A phenylalanine stands out on this target, an aromatic ring at the end of a helix with acidic residues close by. The target is a signal transduction histidine kinase dimerisation/phosphoacceptor domain-containing protein from Deferribacter, possibly just one domain of it, and the binder is a 68-residue minibinder. All structures here are models, and every verdict on binding is a prediction drawn from them rather than a measurement.

Target sequence: MNDIELIKKINNFFLHNIRTQLAIIVSGTELLDFEQEFLDIKDSINFSSFLIDCYDAILGVLLDSFDGKYFNENFKVFSLGEKVKKLAEVFNNFKSNNVFIDVKIIEDGNAECNLIVVKNLLSIIIAEAIKYQENKLLIEIKKKSVFIHSDVKDIPEVLFDINKIMENYGVLLYKSKECLEVRIK

Starting binder: SKNARVAEFVYQFMPAVRPKELKTVERILEKAANGELTPETLEELIAELDPNDVKIKIFAFMARKLLN

Here is the predicted structure of the unmutated complex.
């Protein structure tokens, strides 16, 4: 796939999803004037704002790579299990999702990578996985891998197509047997 | 047209829809895109969606507003 085709797929996915979240925010804000139980609407608006930040961060990194730019801030050594647990806590505080993210650390490992890139990319992948869950999403940490237990059969191919860019940040996405694996190098 | 506005909104909202409800939302999009969506048909299709899902509440509110 040439760079022009990849840029089009990136823009289609990320910009469309940003606009989807904006549509939720605008429509939800209008609904607030008519809804007695508005706390779940407010929570959904806040979750959409969170996702926009995630999509925007990764889109920026991807587009900059085509200009020969590399985002080198926040390259750190960190406990993968600790950071994933903290991210799951952020998702679990958004009650409107109705999916509890359960993190189990089988064997923790230290990751050495760009924490901002990993956190935001992982958030996008979790957001896709949640759509396939009724009430619980299991995430397992094993060494330098994050296993997201979801049957995501229609995951956007662009999330794998960007591996050739994300490899430079030490983060790769794989799919196997009803599981998504985010592998930290 | 009202149908065109509904179609544009539904297309934009579709990435937020869970796979189990995607078929119904795609039918709303198809009917709106073809100019065939009526308030009566919209209500029949919305009734197939999960009324306890806050995103569905938001979707239904805006689709109704744009069609009516």
């Amino acid at each position: 796939m040439n760079d022009i085709e990849l840029i089009k797929k990136i823009n289609n996915f990320f910009l469309h999803n940003i606009r989807t979240q904006l549509a939720i925010i605008v429509s939800g804000t209008e609904l607030l004037d008519f809804e007695q139980e508005f706390l779940d609407i407010k929570d959904s608006i806040n979750f959409s704002s969170f996702l926009i930040d995630c999509y925007d961060a990764i889109l920026g990194v991807l587009l900059d790579s085509f200009d020969g730019k590399y985002f080198n801030e926040n390259f750190k050594v960190f406990s993968l299990g600790e950071k994933v647990k903290k991210l799951a806590e952020v998702f679990n505080n958004f009650k409107s999702n109705n999916v509890f993210i359960d993190v189990k650390i089988i064997e923790d490992g230290n990751a050495e990578c760009n924490l901002i890139v990993v956190k935001n990319l992982l958030s996008i992948i979790i957001a896709e996985a949640i759509k396939y869950q009724e009430n619980k999403l299991l995430i397992e940490i094993k060494k330098k891998s994050v296993f997201i237990h979801s049957d995501v059969k229609d995951i956007p191919e662009v999330l794998f197509d960007i591996n050739k860019i994300m490899e430079n940040y030490g983060v790769l996405l794989y799919k196997s047997k009803e599981c998504l694996e985010v592998r930290i190098k | 047209s009202k149908n065109a506005r509904v179609a544009e909104f539904v297309y934009q909202f579709m990435p937020a829809v869970r796979p189990k409800e995607l078929k119904t939302v795609e039918r709303i999009l198809e009917k709106a895109a073809n100019g065939e969506l009526t308030p009566e048909t919209l209500e029949e299709l919305i009734a197939e969606l999960d009324p306890n899902d806050v995103k569905i509440k938001i979707f239904a509110f805006m689709a109704r507003k744009l069609l009516n």

That phenylalanine is the target's F34. The binder's fourth helix lies beside it, along the target's S27 to S44, while the binder's first helix and the start of its second meet the target's H16 to I24 and K131 to E134. Each candidate carries one mutation in the parent, the best binder so far.

Q: What does Q12L do in the binder's first helix?

A: It is predicted to stabilize the complex. Glutamine hydrogen-bonds to the backbone of the target's H16 and rests against R19. Leucine gives up both as steady contacts, keeping the backbone hydrogen bond to T20. The contacts do not explain the gain, though a nonpolar side chain may be easier to bury here. Q12L joins the parent.

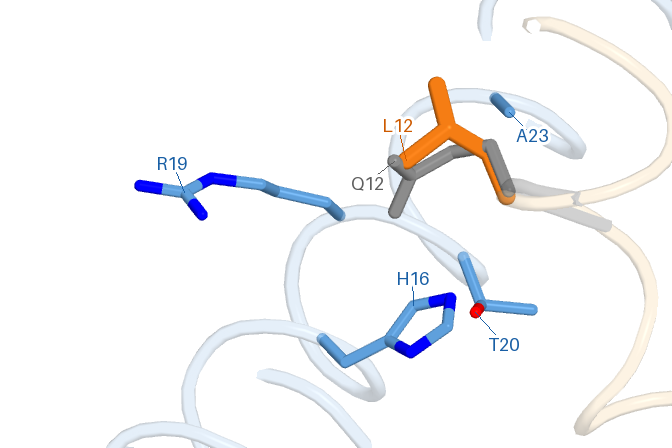
Q12L near the target's H16, R19, T20 and A23, with the old side chain gray, the new one orange and target residues blue. In every panel, a dashed line is a polar contact in that particular model; only those that persist from model to model count as bonds in the text.

Q: How does V17E fare, in the loop after that helix?

A: It brings a large predicted loss. Valine only grazes the target's K131, and glutamate finds no lasting partner. The binder's K20 also loses its salt bridge to the target's E134, suggesting that the new charge unsettles the loop.

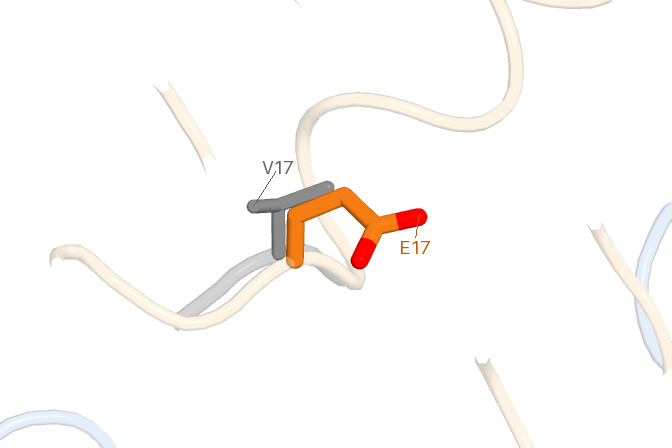
V17E, with no target residue near enough to be drawn.

Q: What follows from F61H in the fourth helix?

A: The calculation disfavors it. Phenylalanine lies against the target's E30, L31 and F34, whereas histidine keeps only L31 and F34. The binder's L12 picks up contacts with the target's T20 and A23, but these apparently cannot make up for a smaller, more polar ring on a largely hydrophobic patch.

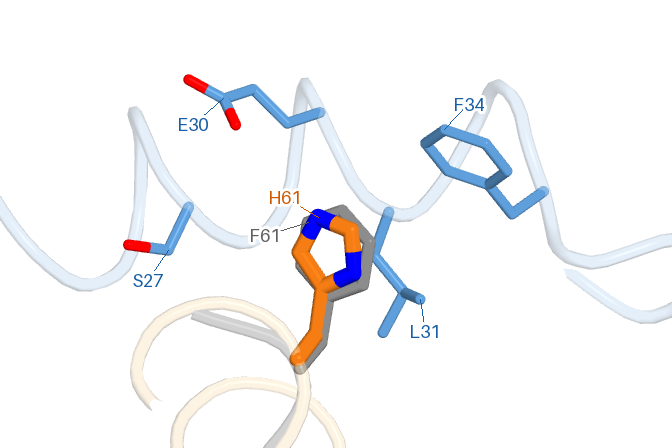
F61H with the target's E30, L31 and F34.

Q: What about Y11K in the first helix?

A: This candidate is predicted to destabilize the complex. The backbone hydrogen bond to the target's H16 survives, but lysine does not reproduce tyrosine's packing against that histidine. A flexible chain is probably a poor substitute for a flat ring.

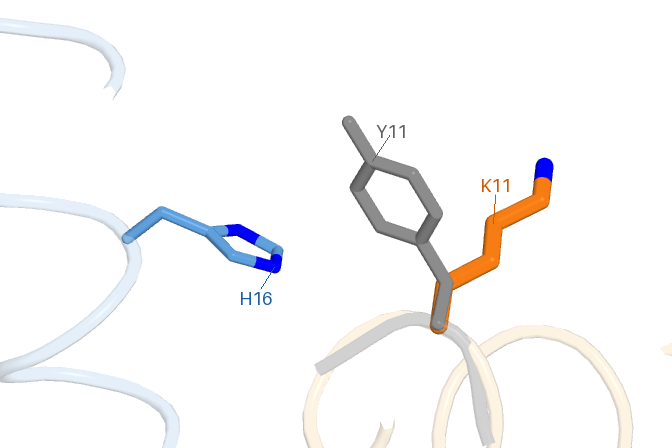
Y11K beside the target's H16.

Q: How is K20F judged, early in the second helix?

A: The result is a predicted loss. Lysine forms a salt bridge with the target's E134. Phenylalanine cannot pair with that charge and settles against nothing else, so the missing bridge is the likely cause.

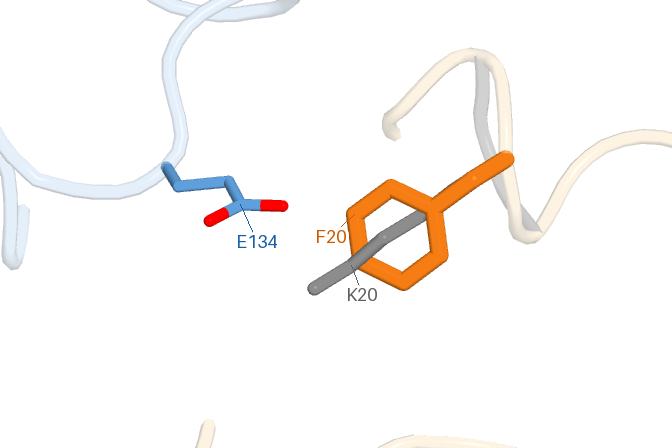
K20F beside the target's E134.

Q: What happens with F61A?

A: It is strongly disfavored by the calculation. Of the ring's partners on the target, E30, L31 and F34, alanine reaches only L31. It fares worse than histidine, which suggests that covering F34 matters.

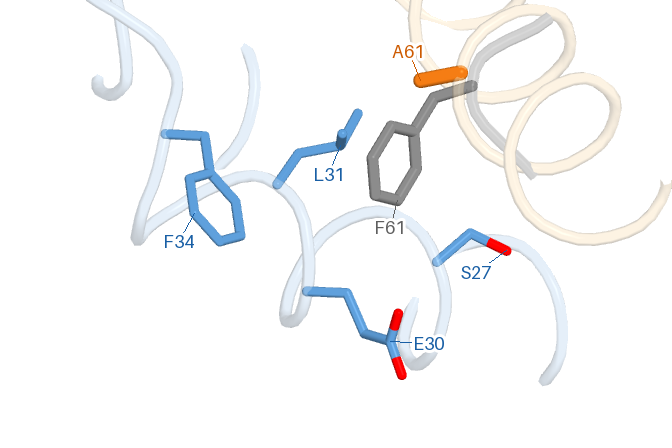
F61A with the target's E30, L31 and F34.

Q: How does the loop mutation R18Q turn out?

A: It is predicted to destabilize the complex greatly. Arginine only brushes the target's K131 and Q133, and glutamine holds no contact. As with V17E, the bridge from the binder's K20 to the target's E134 disappears. Arginine's length and charge may help position this segment by the acidic E134.

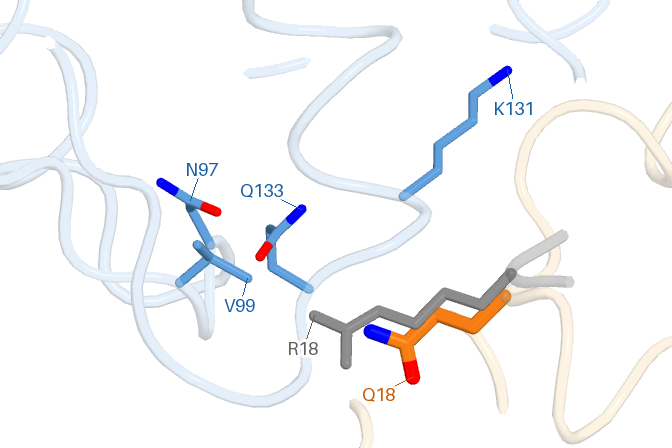
R18Q near the target's N97, K131 and Q133.

Q: What comes of K57R in the fourth helix?

A: The calculation favors it. Lysine forms a salt bridge with the target's D40, while arginine bridges both D40 and E35, plausibly because its broad guanidinium group can serve two carboxylates. Elsewhere, the binder's L12 gains contact with the target's A23, and its R18 hydrogen-bonds to the backbone of K131. The parent now carries Q12L and K57R.

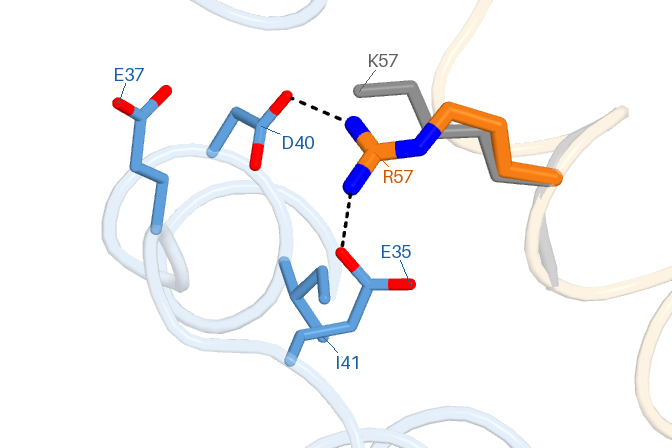
K57R among the target's E35, E37, D40 and I41.

Q: How does F61H fare in this new parent?

A: It is again a predicted loss. Histidine still touches the target's L31 and F34 but not E30, and the binder's R18 loses its hydrogen bond to the target's K131. The preference for phenylalanine holds in both backgrounds.

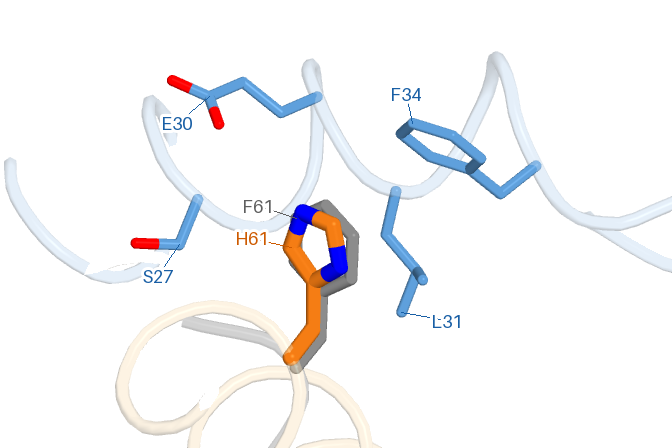
F61H in the K57R background, with the target's E30, L31 and F34.

Q: What does the neighboring M62R do?

A: The predicted stability is essentially unchanged. Arginine keeps methionine's contact with the target's S27 and adds a salt bridge to E30. The binder's L12 gains a backbone hydrogen bond to the target's H16, while its R18 loses the bond to K131. These shifts may cancel, and E30 already has a partner in the binder's K65. The parent keeps methionine.

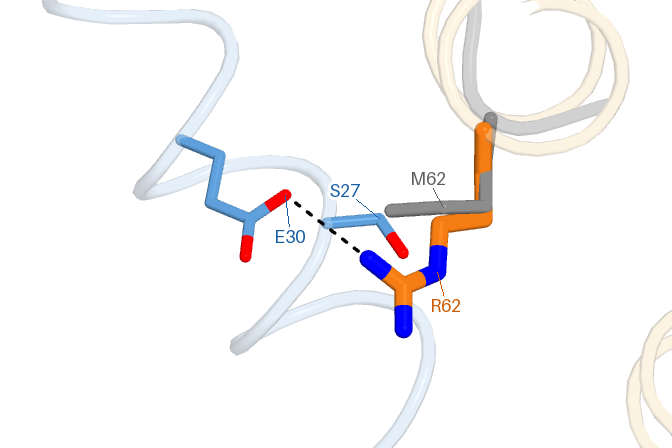
M62R with the target's S27 and E30.

Q: What is the verdict on P15L, late in the first helix?

A: It is disfavored by the calculation. Like proline, leucine touches the target's H16 and T20 and makes a backbone hydrogen bond to K131, and it also reaches N17. However, the binder's R18 loses its own bond to K131. Proline's rigidity may set up the following loop, which would be worth more than an added contact.

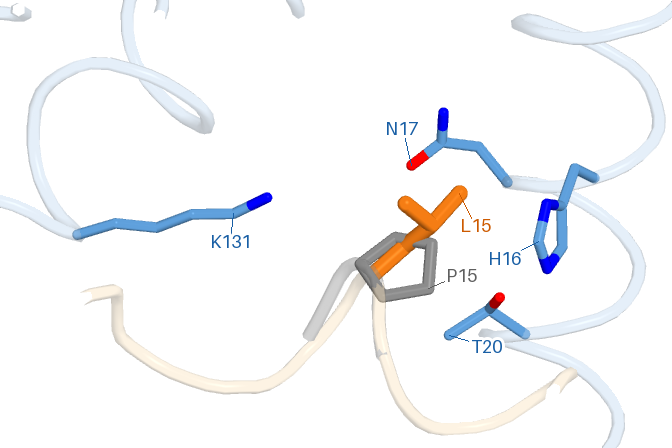
P15L with the target's H16, N17, T20 and K131.

Q: What happens with A16K, one position along?

A: The predicted loss is large. Alanine sits lightly against the target's T20 and I24. With lysine, the model cannot place the binder reliably, so no new contacts can be described. A long, charged side chain may simply not fit.

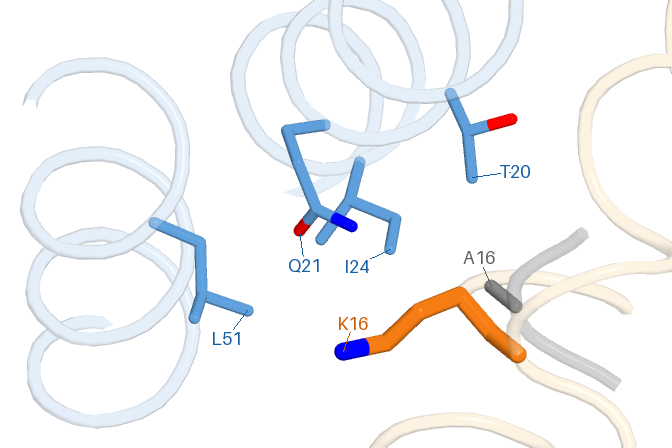
A16K near the target's T20, Q21, I24 and L51.

Q: How does I58V do in the fourth helix?

A: It is predicted to destabilize the complex. Both side chains lie against the target's S27 and G28, so no partner is lost. Glycine leaves a hollow on a helix surface, and valine, one carbon smaller, probably fills it less well.

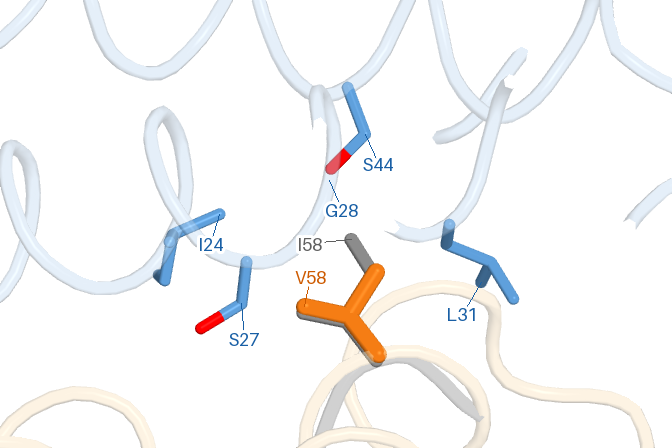
I58V with the target's I24, S27, G28 and L31.

Q: What is the effect of R57W?

A: The calculation strongly disfavors it. Tryptophan rests against the target's D40 but forfeits the salt bridges to E35 and D40. Added contacts from the binder's V54 to the target's S96, and from I58 to I24, do not compensate. The bulky ring seems to leave both acids without a polar partner.

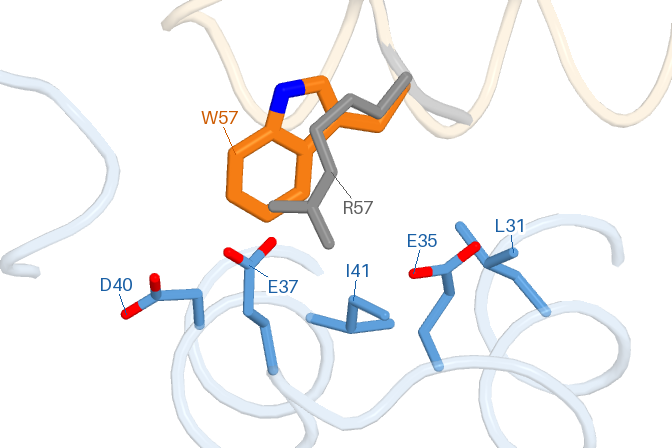
R57W with the target's L31, E35, D40 and I41.

Q: And R57Y?

A: It comes out about neutral in the calculation. Tyrosine also gives up the salt bridges, but it nestles against the target's L31, E35 and F38 and hydrogen-bonds to E35. The binder's V54 loses contact with the target's S44. Packing plus a polar bond to E35 can apparently stand in for charge. Arginine stays in the parent.

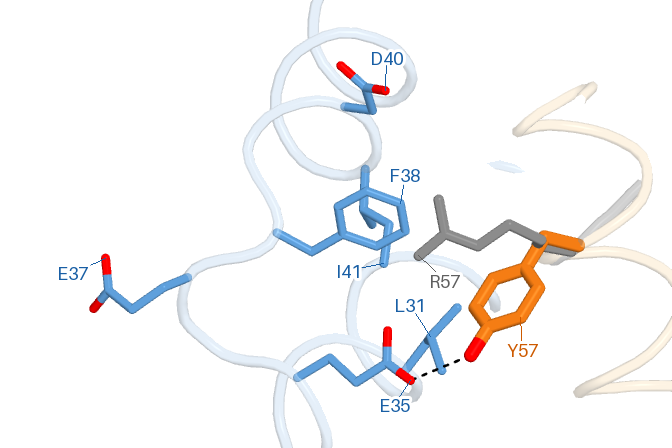
R57Y with the target's L31, E35, F38 and D40.

Q: What does A16G do in the first helix?

A: It gives a predicted loss. Glycine still skims the target's T20 but no longer I24, and the binder loses both the R18 bond to K131 and the K20 bridge to E134. Extra backbone flexibility may loosen the loop. Together with the lysine result, this suggests that alanine is about the size this spot accommodates.

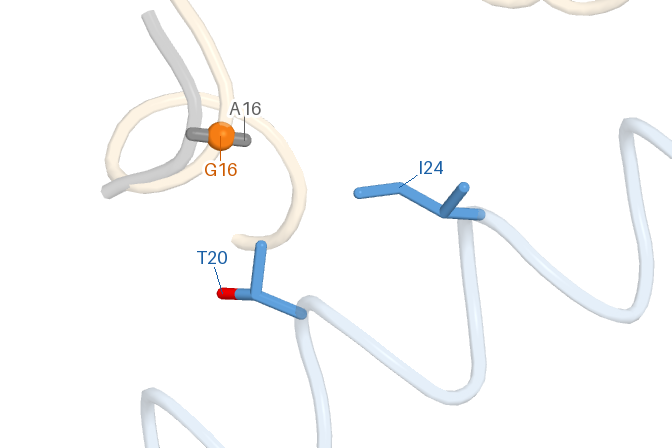
A16G beside the target's T20 and I24.

Q: How does I58T fare?

A: It is predicted to destabilize the complex substantially. Threonine keeps the target's S27 but loses G28, and the binder's L12 slips off the target's A23. Threonine is close to valine in size yet fares worse, so its hydroxyl probably adds a burial penalty to the poorer fit.

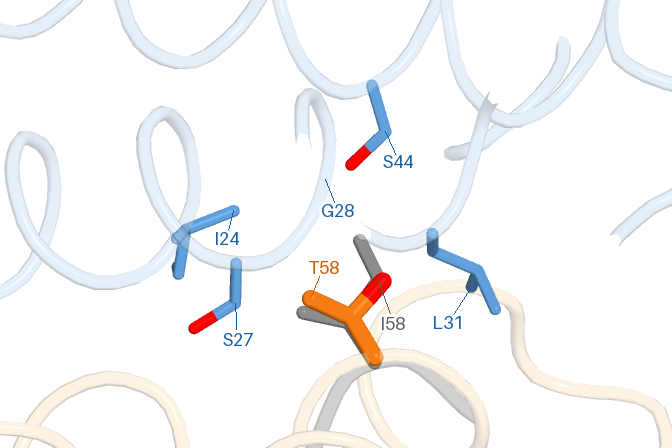
I58T with the target's I24, S27, G28 and L31.

Q: What results from F61S?

A: The outcome is a large predicted loss. Like alanine, serine touches the target's L31 but leaves E30 and F34. A small polar group seems unable to cover the surface that a ring does.

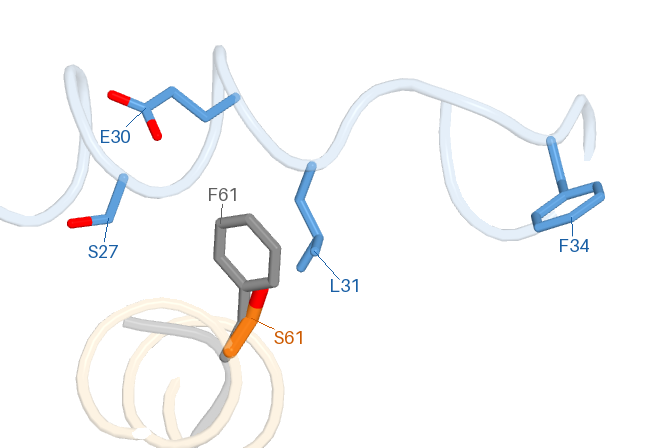
F61S with the target's E30, L31 and F34.

The best design overall carries Q12L and K57R. It is strongly favored over the starting binder by the calculation, and its interface is modeled with confidence.

Final binder: SKNARVAEFVYLFMPAVRPKELKTVERILEKAANGELTPETLEELIAELDPNDVKIRIFAFMARKLLN

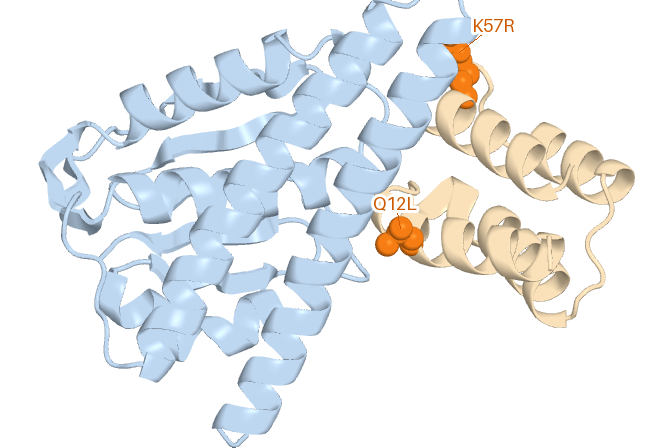
The whole final complex, with the target pale blue, the binder pale orange and the side chains of L12 and R57 as orange spheres.

On the binder's fourth helix, the predictions favor phenylalanine at 61 to cover the target's E30, L31 and F34, and isoleucine at 58 over S27 and G28. Smaller or more polar residues are disfavored at both. Position 57 does best with a side chain that bonds to the target's E35, either arginine, which also bridges D40, or tyrosine, but not tryptophan. Position 62 accepts methionine or arginine. The binder's F13, V54 and K65 also contact the target but are untested.

At the other end of the interface, the predictions favor tyrosine at 11 against the target's H16, and leucine at 12, which in the final model lies against R19 and A23. They also favor rigid proline at 15 and small alanine at 16. Positive charges at 18 and 20 suit the target's loop, where both pair with E134 in the final model and R18 also bonds to the backbone of K131 and Q133. The changes to avoid here are lysine at 11, leucine at 15, lysine or glycine at 16, glutamate at 17, and removal of either positive charge.